User: The target is an esterase/lipase superfamily enzyme from Alphaproteobacteria.

Target sequence: MILLFVPVVLTGCSRPPELIGIDNPTMPAESVADVTRHQIFIMSTRQSSEVVGAFYSGLRAPELGLASVDVTVPPNHVVGGLERAKRMPPDPRKEFAIVDPIIYRNDASFVAQINRELAKRPPGERKILLFVHGYNNTASDALLRLTQFVQDTGYQGVPVLFTWASAAKAPRYVYDLNSALIARGKLKELSDVLASTRAEGVDIFAHSMGTFLTMEGLVDAAQAGRLGTRKNIDHIVLASPDIDIDLFRTQIALLPKAIVDKMYVLISKDDSALRFSRKIAGGVPRVGAADAAELEKLGVTVVDLSDVNDSSSGSHSKFAGSPEVVKLIGAGLNSVGRFGDSPSLGQFLTGVPIRIFGN

Starting binder sequence: SEAMKKLKDFVEELKEEAKEADEDDRKVIEDLIEMVEEYIKNAEDRSEYSSLILAYAEQNAENSELLNKIYKKLKELFDEIKEEEARQ

Co-folded model of the target and the binder:
């Protein structure tokens, strides 16, 4: 049928490039007025990569790597958006750029640089955000999303990415799950490094399969008597958790109440990725698409995003793609107390389609 | 792209296959149709749906010859899309 034959025009790339260390040779990021620049610290269980822009591969490393980059946000940035280059090099006037990668050969130099960044903040803001990305992420994907998240939430502390071996040569859901479990073995070392900083406290933010890794690490630390003993954990945010709800109940039962009280679970019943992962994982509900009342019974605070419709990302990434959600998270993470206790949070929630369950 | 057009055409083939498949195969085919349609709709999500689609199709590939053929075709199509993307 001639009417059904429409040539498919290759418009735009559906796979964005790897961008680490790719500055623009004719328009360097440092030369662009009004870019916002963020230093992102990296703790990695990925093998390094010689591929231009990759810096890290999807292959598993036996040791914990320490690095940092600077990421620039273009002056025309839109909250909730990710102005990502479709090809190398980025144009820093319009697109995010990841520049100035640094490898730290020992813990002391890494800690010293984090401490310098912490010292730039007033007391009370000298916190670390530990960000744990989801499955099928390259290091570039995770760095760009974390930077957009930090920018749009207005997070005042020092961002640290924990990047684990996902998005291998042939990305597979089960491979990424096993890579997360392997990366769990480095969480004690990661915690020891962060505890040696001058941070006043740590916020933990995990997305999707990164929440599974995070919960496993919290349980391991709790069972060993190490959880929160050297640095206070202020907030634990689990965004769209890709965790079997029966497993999550078991994990929560192994955590101290004081830690569970700091946990905020972001759910969305319309999360299509979790609906599909549920089918793969034997049909048991995933926490991120589960019933809020059932989760509330576990003692966690539930933030229900099901009715949020302003996200520029899919239903699985409303935490970063929704201007309303990023403002909520920013209000909560930058406060001293719990999310529900902030006066500015209460005023913000008036008239927005976000519901909070529990305390 | 040409590979994306082939994928859209294959979704239409799956819809016809679902009408004639037995109940067990039909449930899987209908799930795959939904997943591929979400992939197409969310073009900016980096292969997240393709990983889920291939995992689900592979998991069911041993259940029947029809589902095994569908898995192999989906893998071929996603490999072609990946190859086209790499040329940019």
């Amino acid at each position: 049928m001639i009417l059904l034959f429409v040539p498919v025009v290759l418009t735009g790339c559906s796979r964005p490039p790897e961008l680490i260390g790719i500055d623009n040779p004719t328009m360097p990021a440092e030369s662009v007025a009004d870019v916002t620049r963020h230093q992102i610290f990296i703790m990695s269980t990925r093998q390094s990569s010689e591929v231009v822009g990759a810096f890290y591969s999807g292959l598993r490393a036996p040791e914990l790597g320490l690095a940092s980059v600077d990421v620039t946000v273009p002056p025309n940035h839109v909250v909730g958006g990710l102005e990502r280059a479709k090809r190398m090099p980025p144009d820093p006037r319009k697109e995010f750029a990841i520049v100035d990668p640094i490898i730290y050969r020992n813990d002391a130099s890494f800690v010293a640089q984090i401490n310098r960044e912490l010292a730039k903040r007033p007391p009370g803001e000298r916190k670390i955000l530990l960000f744990v990305h989801g499955y099928n992420n390259t290091a570039s994907d995770a760095l760009l999303r974390l930077t957009q998240f930090v920018q749009d939430t207005g997070y005042q502390g020092v961002p640290v990415l924990f990047t684990w071996a996902s998005a291998a040569k042939a990305p597979r859901y089960v491979y990424d799950l096993n890579s997360a479990l392997i990366a769990r073995g480095k969480l004690k070392e990661l915690s020891d490094v962060l505890a040696s900083t001058r941070a006043e406290g740590v916020d933990i933010f995990a997305h999707s399969m990164g929440t599974f890794l995070t919960m496993e690490g919290l349980v391991d630390a709790a069972q060993a008597g190490r959880l929160g003993t050297r640095k206070n954990i202020d907030h634990i945010v689990l965004a769209s958790p890709d965790i079997d709800i029966d497993l999550f109940r078991t994990q929560i039962a192994l955590l101290p109440k004081a830690i569970v009280d700091k946990m905020y679970v972001l759910i969305s019943k319309d999360d299509s990725a979790l609906r599909f992962s549920r089918k793969i994982a034997g049909g048991v509900p995933r926490v991120g698409a589960a019933d809020a009342a059932e989760l509330e019974k576990l003692g966690v605070t539930v933030v229900d995003l099901s009715d949020v419709n302003d996200s520029s990302s899919g239903s699985h990434s409303k935490f970063a793609g929704s201007p309303e959600v990023v403002k909520l998270i920013g209000a909560g993470l930058n406060s001293v107390g719990r999310f529900g206790d902030s006066p500015s949070l209460g005023q913000f929630l008036t008239g927005v389609p976000i519901r909070i369950f529990g305390n | 792209s040409e590979a994306m057009k082939k994928l859209k055409d294959f979704v239409e083939e799956l819809k016809e296959e679902a009408k004639e498949a037995d109940e067990d195969d039909r449930k899987v085919i209908e799930d795959l149709i939904e997943m591929v349609e979400e992939y197409i709709k969310n073009a900016e999500d980096r292969s997240e749906y393709s990983s889920l689609i291939l995992a689900y199709a592979e998991q069911n590939a041993e259940n029947s010859e029809l589902l095994n053929k569908i898995y192999k075709k989906l893998k071929e199509l996603f490999d072609e899309i990946k190859e086209e993307e790499a040329r940019q």

All structures and binding changes here are computed predictions, not measurements.

What is the expected affinity change for the E34W variant?

Advisor: None to speak of. The binder's Glu34, in helix 2, forms a salt bridge with target Arg275 and touches Phe276. Tryptophan lies against both as the pose shifts, so packing may compensate for the lost charge pair. The starting design remains the template.

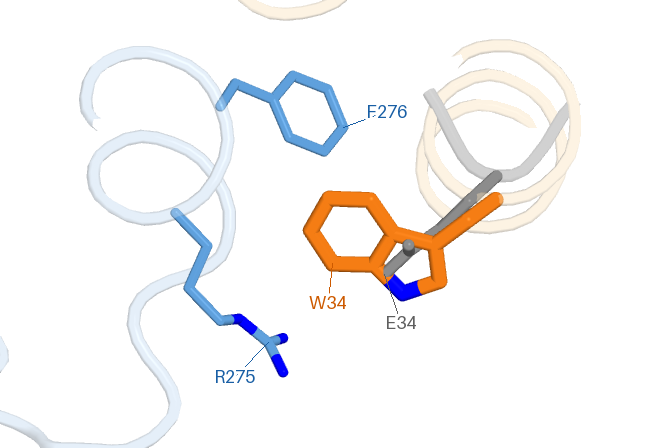
E34W beside target Arg275 and Phe276, with the old side chain gray, the new one orange and the target's residues blue. The close-ups each come from a single predicted structure, whose polar contacts are dashed; the text goes by what most predictions agree on, which may be fewer bonds.

User: Is E38N+E48K+E85D predicted to strengthen binding?

Advisor: No, predicted binding weakens, and Glu stays at all three positions. Binder Glu38 rests on target Ser272 and Phe276, Glu48 hydrogen-bonds to target Tyr135, and Glu85 has no steady partner. The variant cannot be placed reliably, and no single substitution can be blamed.

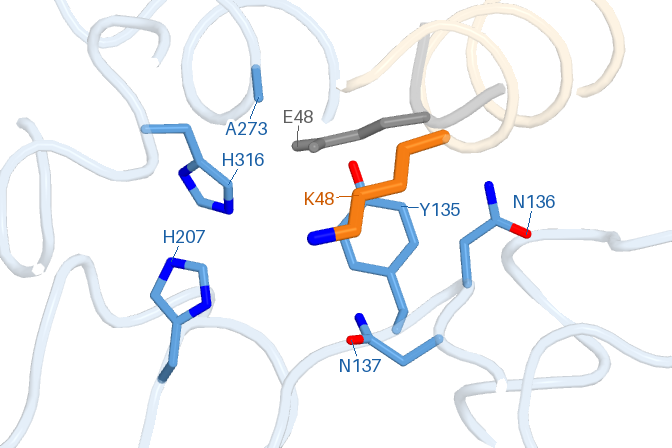
E48K overlaid on the template's pose, near target Tyr135, Asn136 and His316.

User: Before I order E48D, is it expected to hurt binding?

Advisor: No, it is predicted to help. In binder helix 3, the shorter acid trades a hydrogen bond to target Tyr135 for one to Asn136. The pose shifts: binder Glu34 gains a salt bridge to target Lys279 and binder Ile53 meets Phe276, though binder Tyr49 loses its hydrogen bond to target Ser272. Shortening the side chain may let the helices settle better. E48D joins the template.

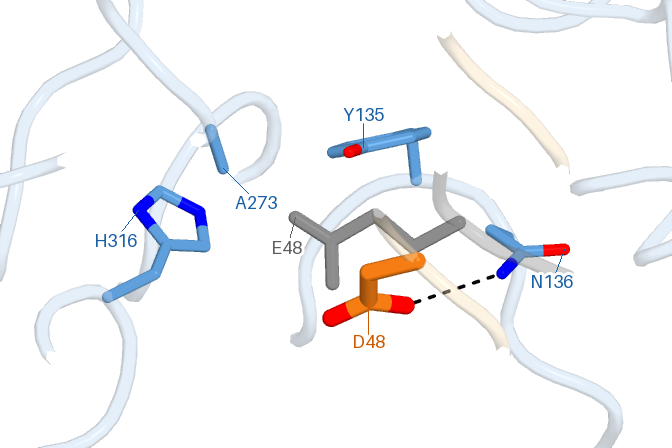
E48D near target Tyr135, Asn136, Ala273 and His316.

User: Does Y49W leave the target bound more firmly in the model?

Advisor: No, less firmly in the model, so Tyr49 stays. This binder ring nestles against target Ser272, Ala273 and Phe276. Tryptophan may be too bulky there, though its placement is too uncertain to confirm that.

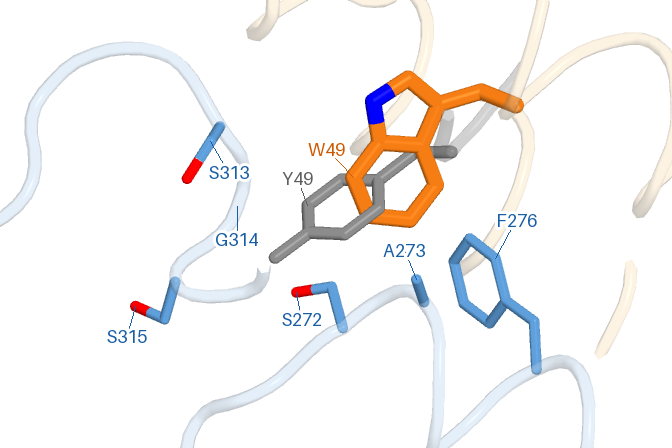
Y49W near target Ser272, Ala273 and Phe276.

User: How is affinity expected to change with S47R?

Advisor: A large decrease is expected, and the template is unchanged. Binder Ser47, early in helix 3, hydrogen-bonds to target Arg15 and Asn136. The variant has no dependable pose. In this template, a long positive side chain may be hard to accommodate beside target Arg15.

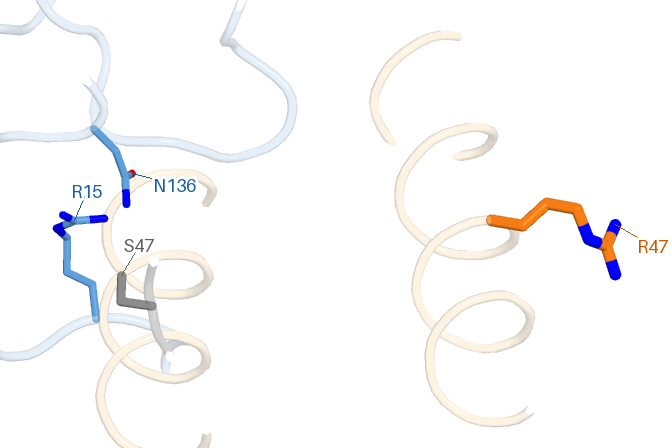
S47R overlaid on the template's pose, beside target Arg15 and Asn136.

User: Does D45T strengthen predicted binding?

Advisor: No, it is predicted to weaken it. Asp45, in the binder loop before helix 3, hydrogen-bonds to the backbone of target Gly314. Threonine only touches target Ser313, and the pose shifts, with binder Glu44 bonding to target Ser312. Losing an acid that grips the backbone is a plausible cause. The template keeps Asp45.

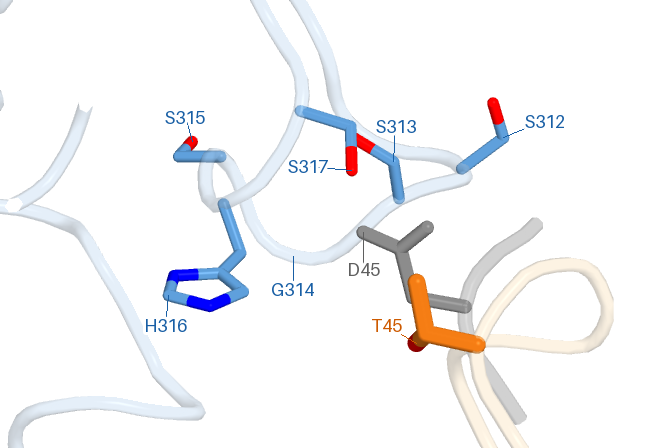
D45T beside the target loop from Ser312 to Ser317.

User: If S51A goes on my order sheet, should I expect binding to suffer?

Advisor: No, it is essentially neutral in the prediction. Binder Ser51 only grazes target Asn136, Ala170 and Pro171, while alanine sits against Pro171. The hydroxyl seems to contribute little. The template stays as it is.

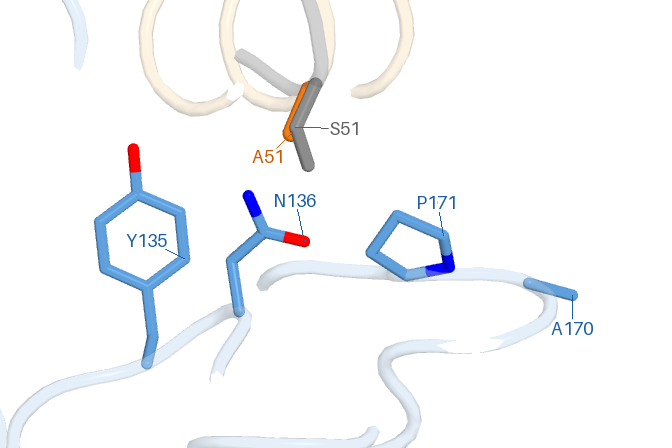
S51A near target Asn136, Ala170 and Pro171.

User: I'm curious whether E34R is predicted to hold the target more firmly.

Advisor: No, the predicted hold is far weaker, so Glu34 stays. That binder acid now pairs with both Arg275 and Lys279 of the target. Arginine yields no trustworthy pose. Since uncharged tryptophan is tolerated in the starting design, repulsion probably matters beyond the loss of salt bridges.

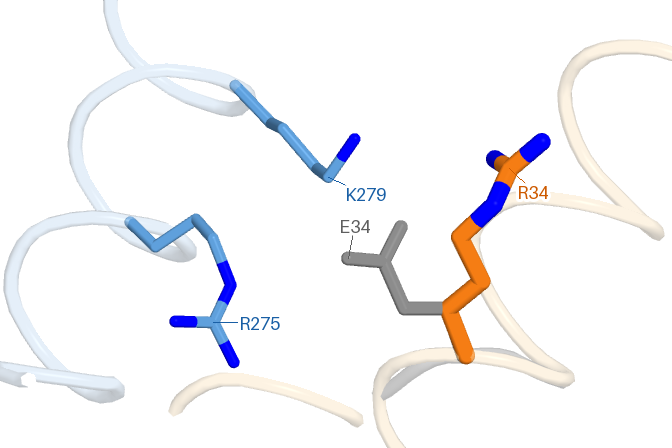
E34R overlaid on the template's pose, facing target Arg275 and Lys279.

User: What affinity change is expected for E34D+L52A+I53V?

Advisor: A large predicted decrease, so none is kept. All three shorten interface side chains. Besides Glu34's salt bridges, the binder relies on Leu52 to contact target Tyr135, Tyr173, Ala273, Phe276, Ser277 and Ile280, and on Ile53 to touch Phe276. Hollowing out this largely hydrophobic patch is a likely cause, but the pose is unreliable and the substitutions cannot be separated.

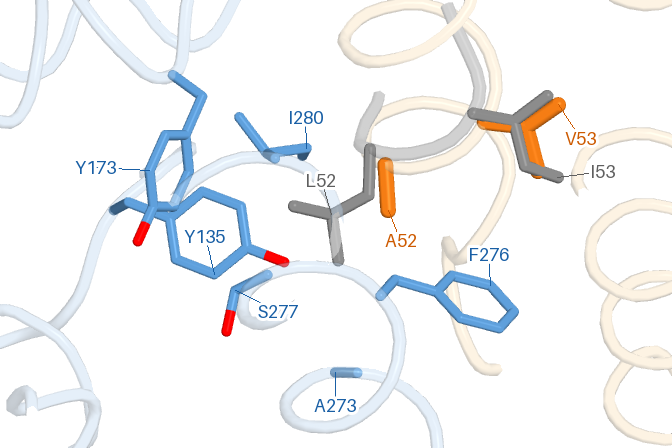
L52A and I53V overlaid on the template's pose, near target Tyr135, Tyr173, Phe276 and Ile280.

User: Does E58A strengthen binding in the model?

Advisor: No, modelled binding stays about the same. Glutamate and alanine at this position in binder helix 3 both touch target Pro171, suggesting that the charge adds little. The template retains Glu58.

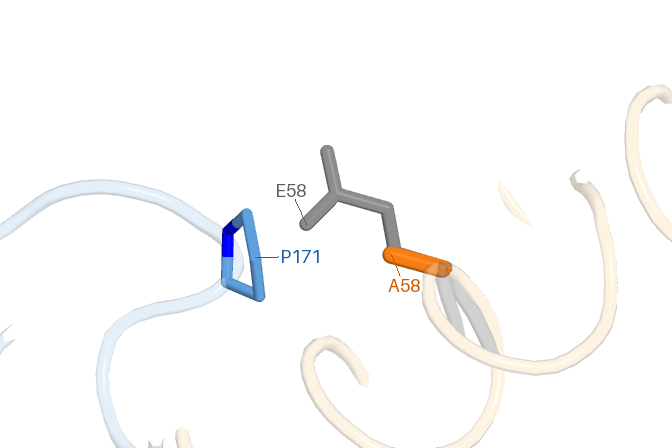
E58A beside target Pro171.

User: Before I order D45E+S47R+A55T, is it predicted to hurt?

Advisor: No, it is predicted to help, and all three enter the template. Binder Glu45 still touches target Gly314, but its longer reach moves the backbone hydrogen bonding to Ser315 and His316. Binder Arg47 gives up serine's hydrogen bonds, lies against target Arg15 and forms a salt bridge with Asp141, despite the nearby positive charges of Arg15 and Arg84. Binder Thr55 presses on target Tyr173 and Ile280, which alanine only brushes.

S47R alone fares very poorly, so its companions apparently make it workable, though their individual shares are unknown.

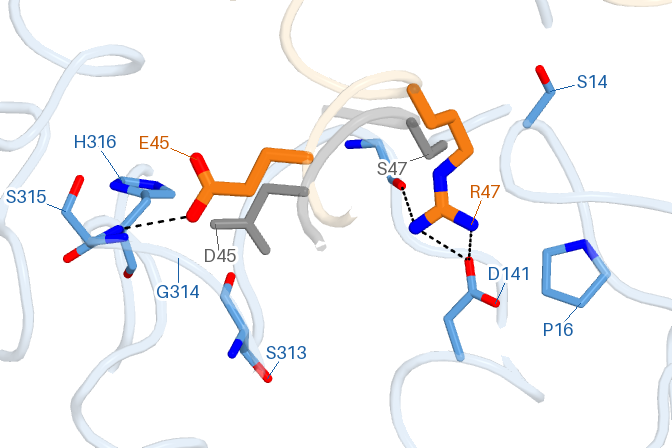
S47R and D45E near target Asn136, Asp141, Gly314, Ser315 and His316.

User: Would L14M+Y39F+E44V leave the target more firmly bound in the prediction?

Advisor: Yes, more firmly as predicted, and this becomes the template. Binder Phe39 meets target Cys13, whereas tyrosine has no steady contact. Binder Val44 keeps glutamate's contact with target Ser313 and adds Thr11. Binder position 14 has no steady partner either way. The backbones of binder Ala43 and Arg47 also gain hydrogen bonds to target Gly12. Less polar side chains may help this target loop lie against the binder, but no substitution earns the credit alone.

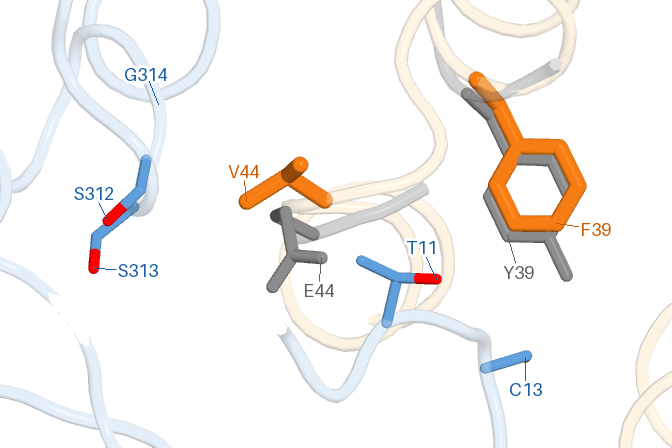
E44V and Y39F near target Thr11, Cys13 and Ser313.

User: What is the expected affinity change for E17Y+K75Y+K82H?

Advisor: A decrease is expected, so the template stands. Binder position 17 makes no steady contact before or after. In binder helix 4, Tyr75 gains a hydrogen bond to the backbone of target Thr11, and His82, like lysine, contacts target Cys13 and Ser14. However, binder Phe39, Ala43 and Val44 lose their respective contacts with target Cys13, Gly12 and Thr11. The new interactions may draw that loop away from a better arrangement.

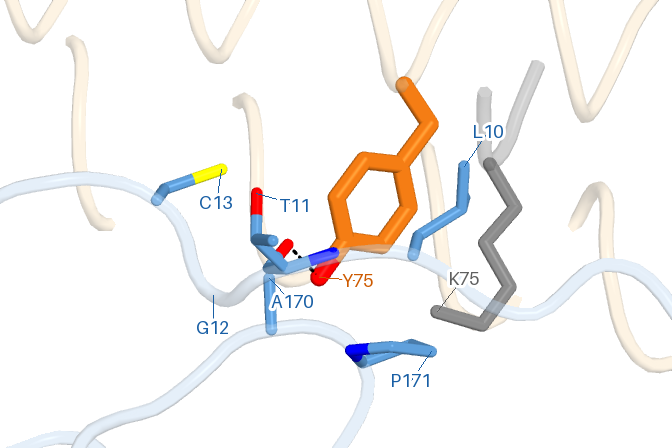
K75Y near target Thr11, Gly12 and Cys13.

User: Is D31Q+S51K+Y56V predicted to strengthen binding?

Advisor: No, predicted binding gets much weaker, and none is carried forward. Binder Asp31 forms a salt bridge with target Lys279, and binder Tyr56 covers Lys279 and Ile280. The variant removes that charge and ring, and puts lysine where binder Ser51 skims target Pro171 and Arg172. Any of these could matter, and no reliable pose distinguishes them.

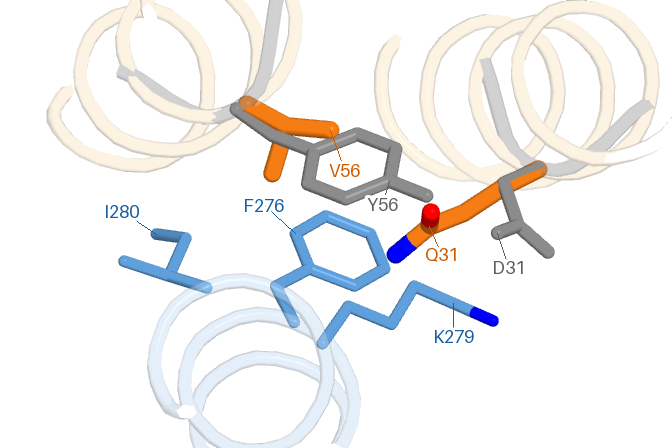
D31Q and Y56V overlaid on the template's pose, near target Phe276, Lys279 and Ile280.

User: Before R47E+D48Y+Y49K goes on the order sheet, is it expected to hurt?

Advisor: Yes, predicted binding suffers greatly, and the template is unchanged. Binder Glu47 forms a salt bridge with target Arg15 but lacks arginine's contacts with Gly12, Cys13 and Ser14. Binder Tyr48 exchanges the hydrogen bond to target Asn136 for bonds to Ser208 and His316. Binder Lys49 keeps target Phe276 but loses Ser272 and Ala273. Binder Ala43 and Val44 also let go of target Gly12 and Thr11. The attractive new pairings apparently cannot offset these losses.

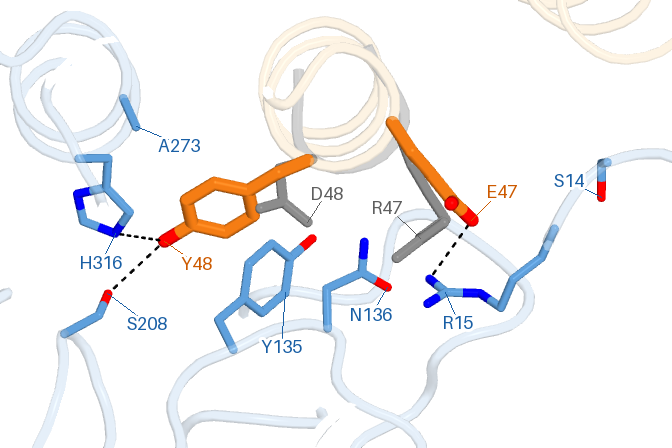
R47E and D48Y near target Arg15, Asn136, Ser208 and His316.

User: Which design is best overall, and what does this target want?

Advisor: The best carries L14M+Y39F+E44V+D45E+S47R+E48D+A55T. It has a confidently modelled interface and is predicted to bind far better than the start.

Final sequence: SEAMKKLKDFVEEMKEEAKEADEDDRKVIEDLIEMVEEFIKNAVERRDYSSLILTYAEQNAENSELLNKIYKKLKELFDEIKEEEARQ

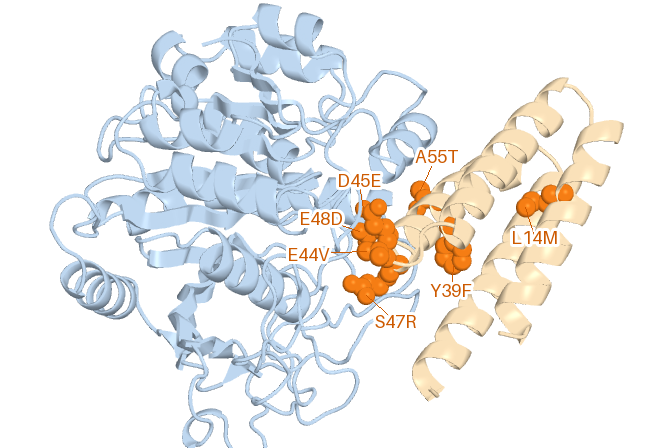
The final complex, with the target pale blue, the binder pale orange and side chains that differ from the start as orange spheres.

The predictions favor a hydrophobic center, with binder Met35, Tyr49, Leu52, Ile53, Thr55 and Tyr56 covering the target surface around Tyr173, Phe276 and Ile280. Beside it, they favor acids at binder positions 31 and 34, facing target Lys279 and Arg275, although tryptophan at 34 is tolerated in the starting design.

They also favor a short acid at binder position 48 for target Asn136, and an acid at 45 for the backbone around target Gly314 to His316. Binder Phe39, Val44 and Arg47 hold the target loop from Thr11 to Arg15, with Arg47 favored only once it is accompanied by Glu45 and Thr55. Binder positions 51 and 58 accept alanine.

The predictions argue against arginine at binder position 34, tryptophan at 49, threonine at 45, and combinations that shrink the hydrophobic center or loosen the hold on target Thr11 to Cys13.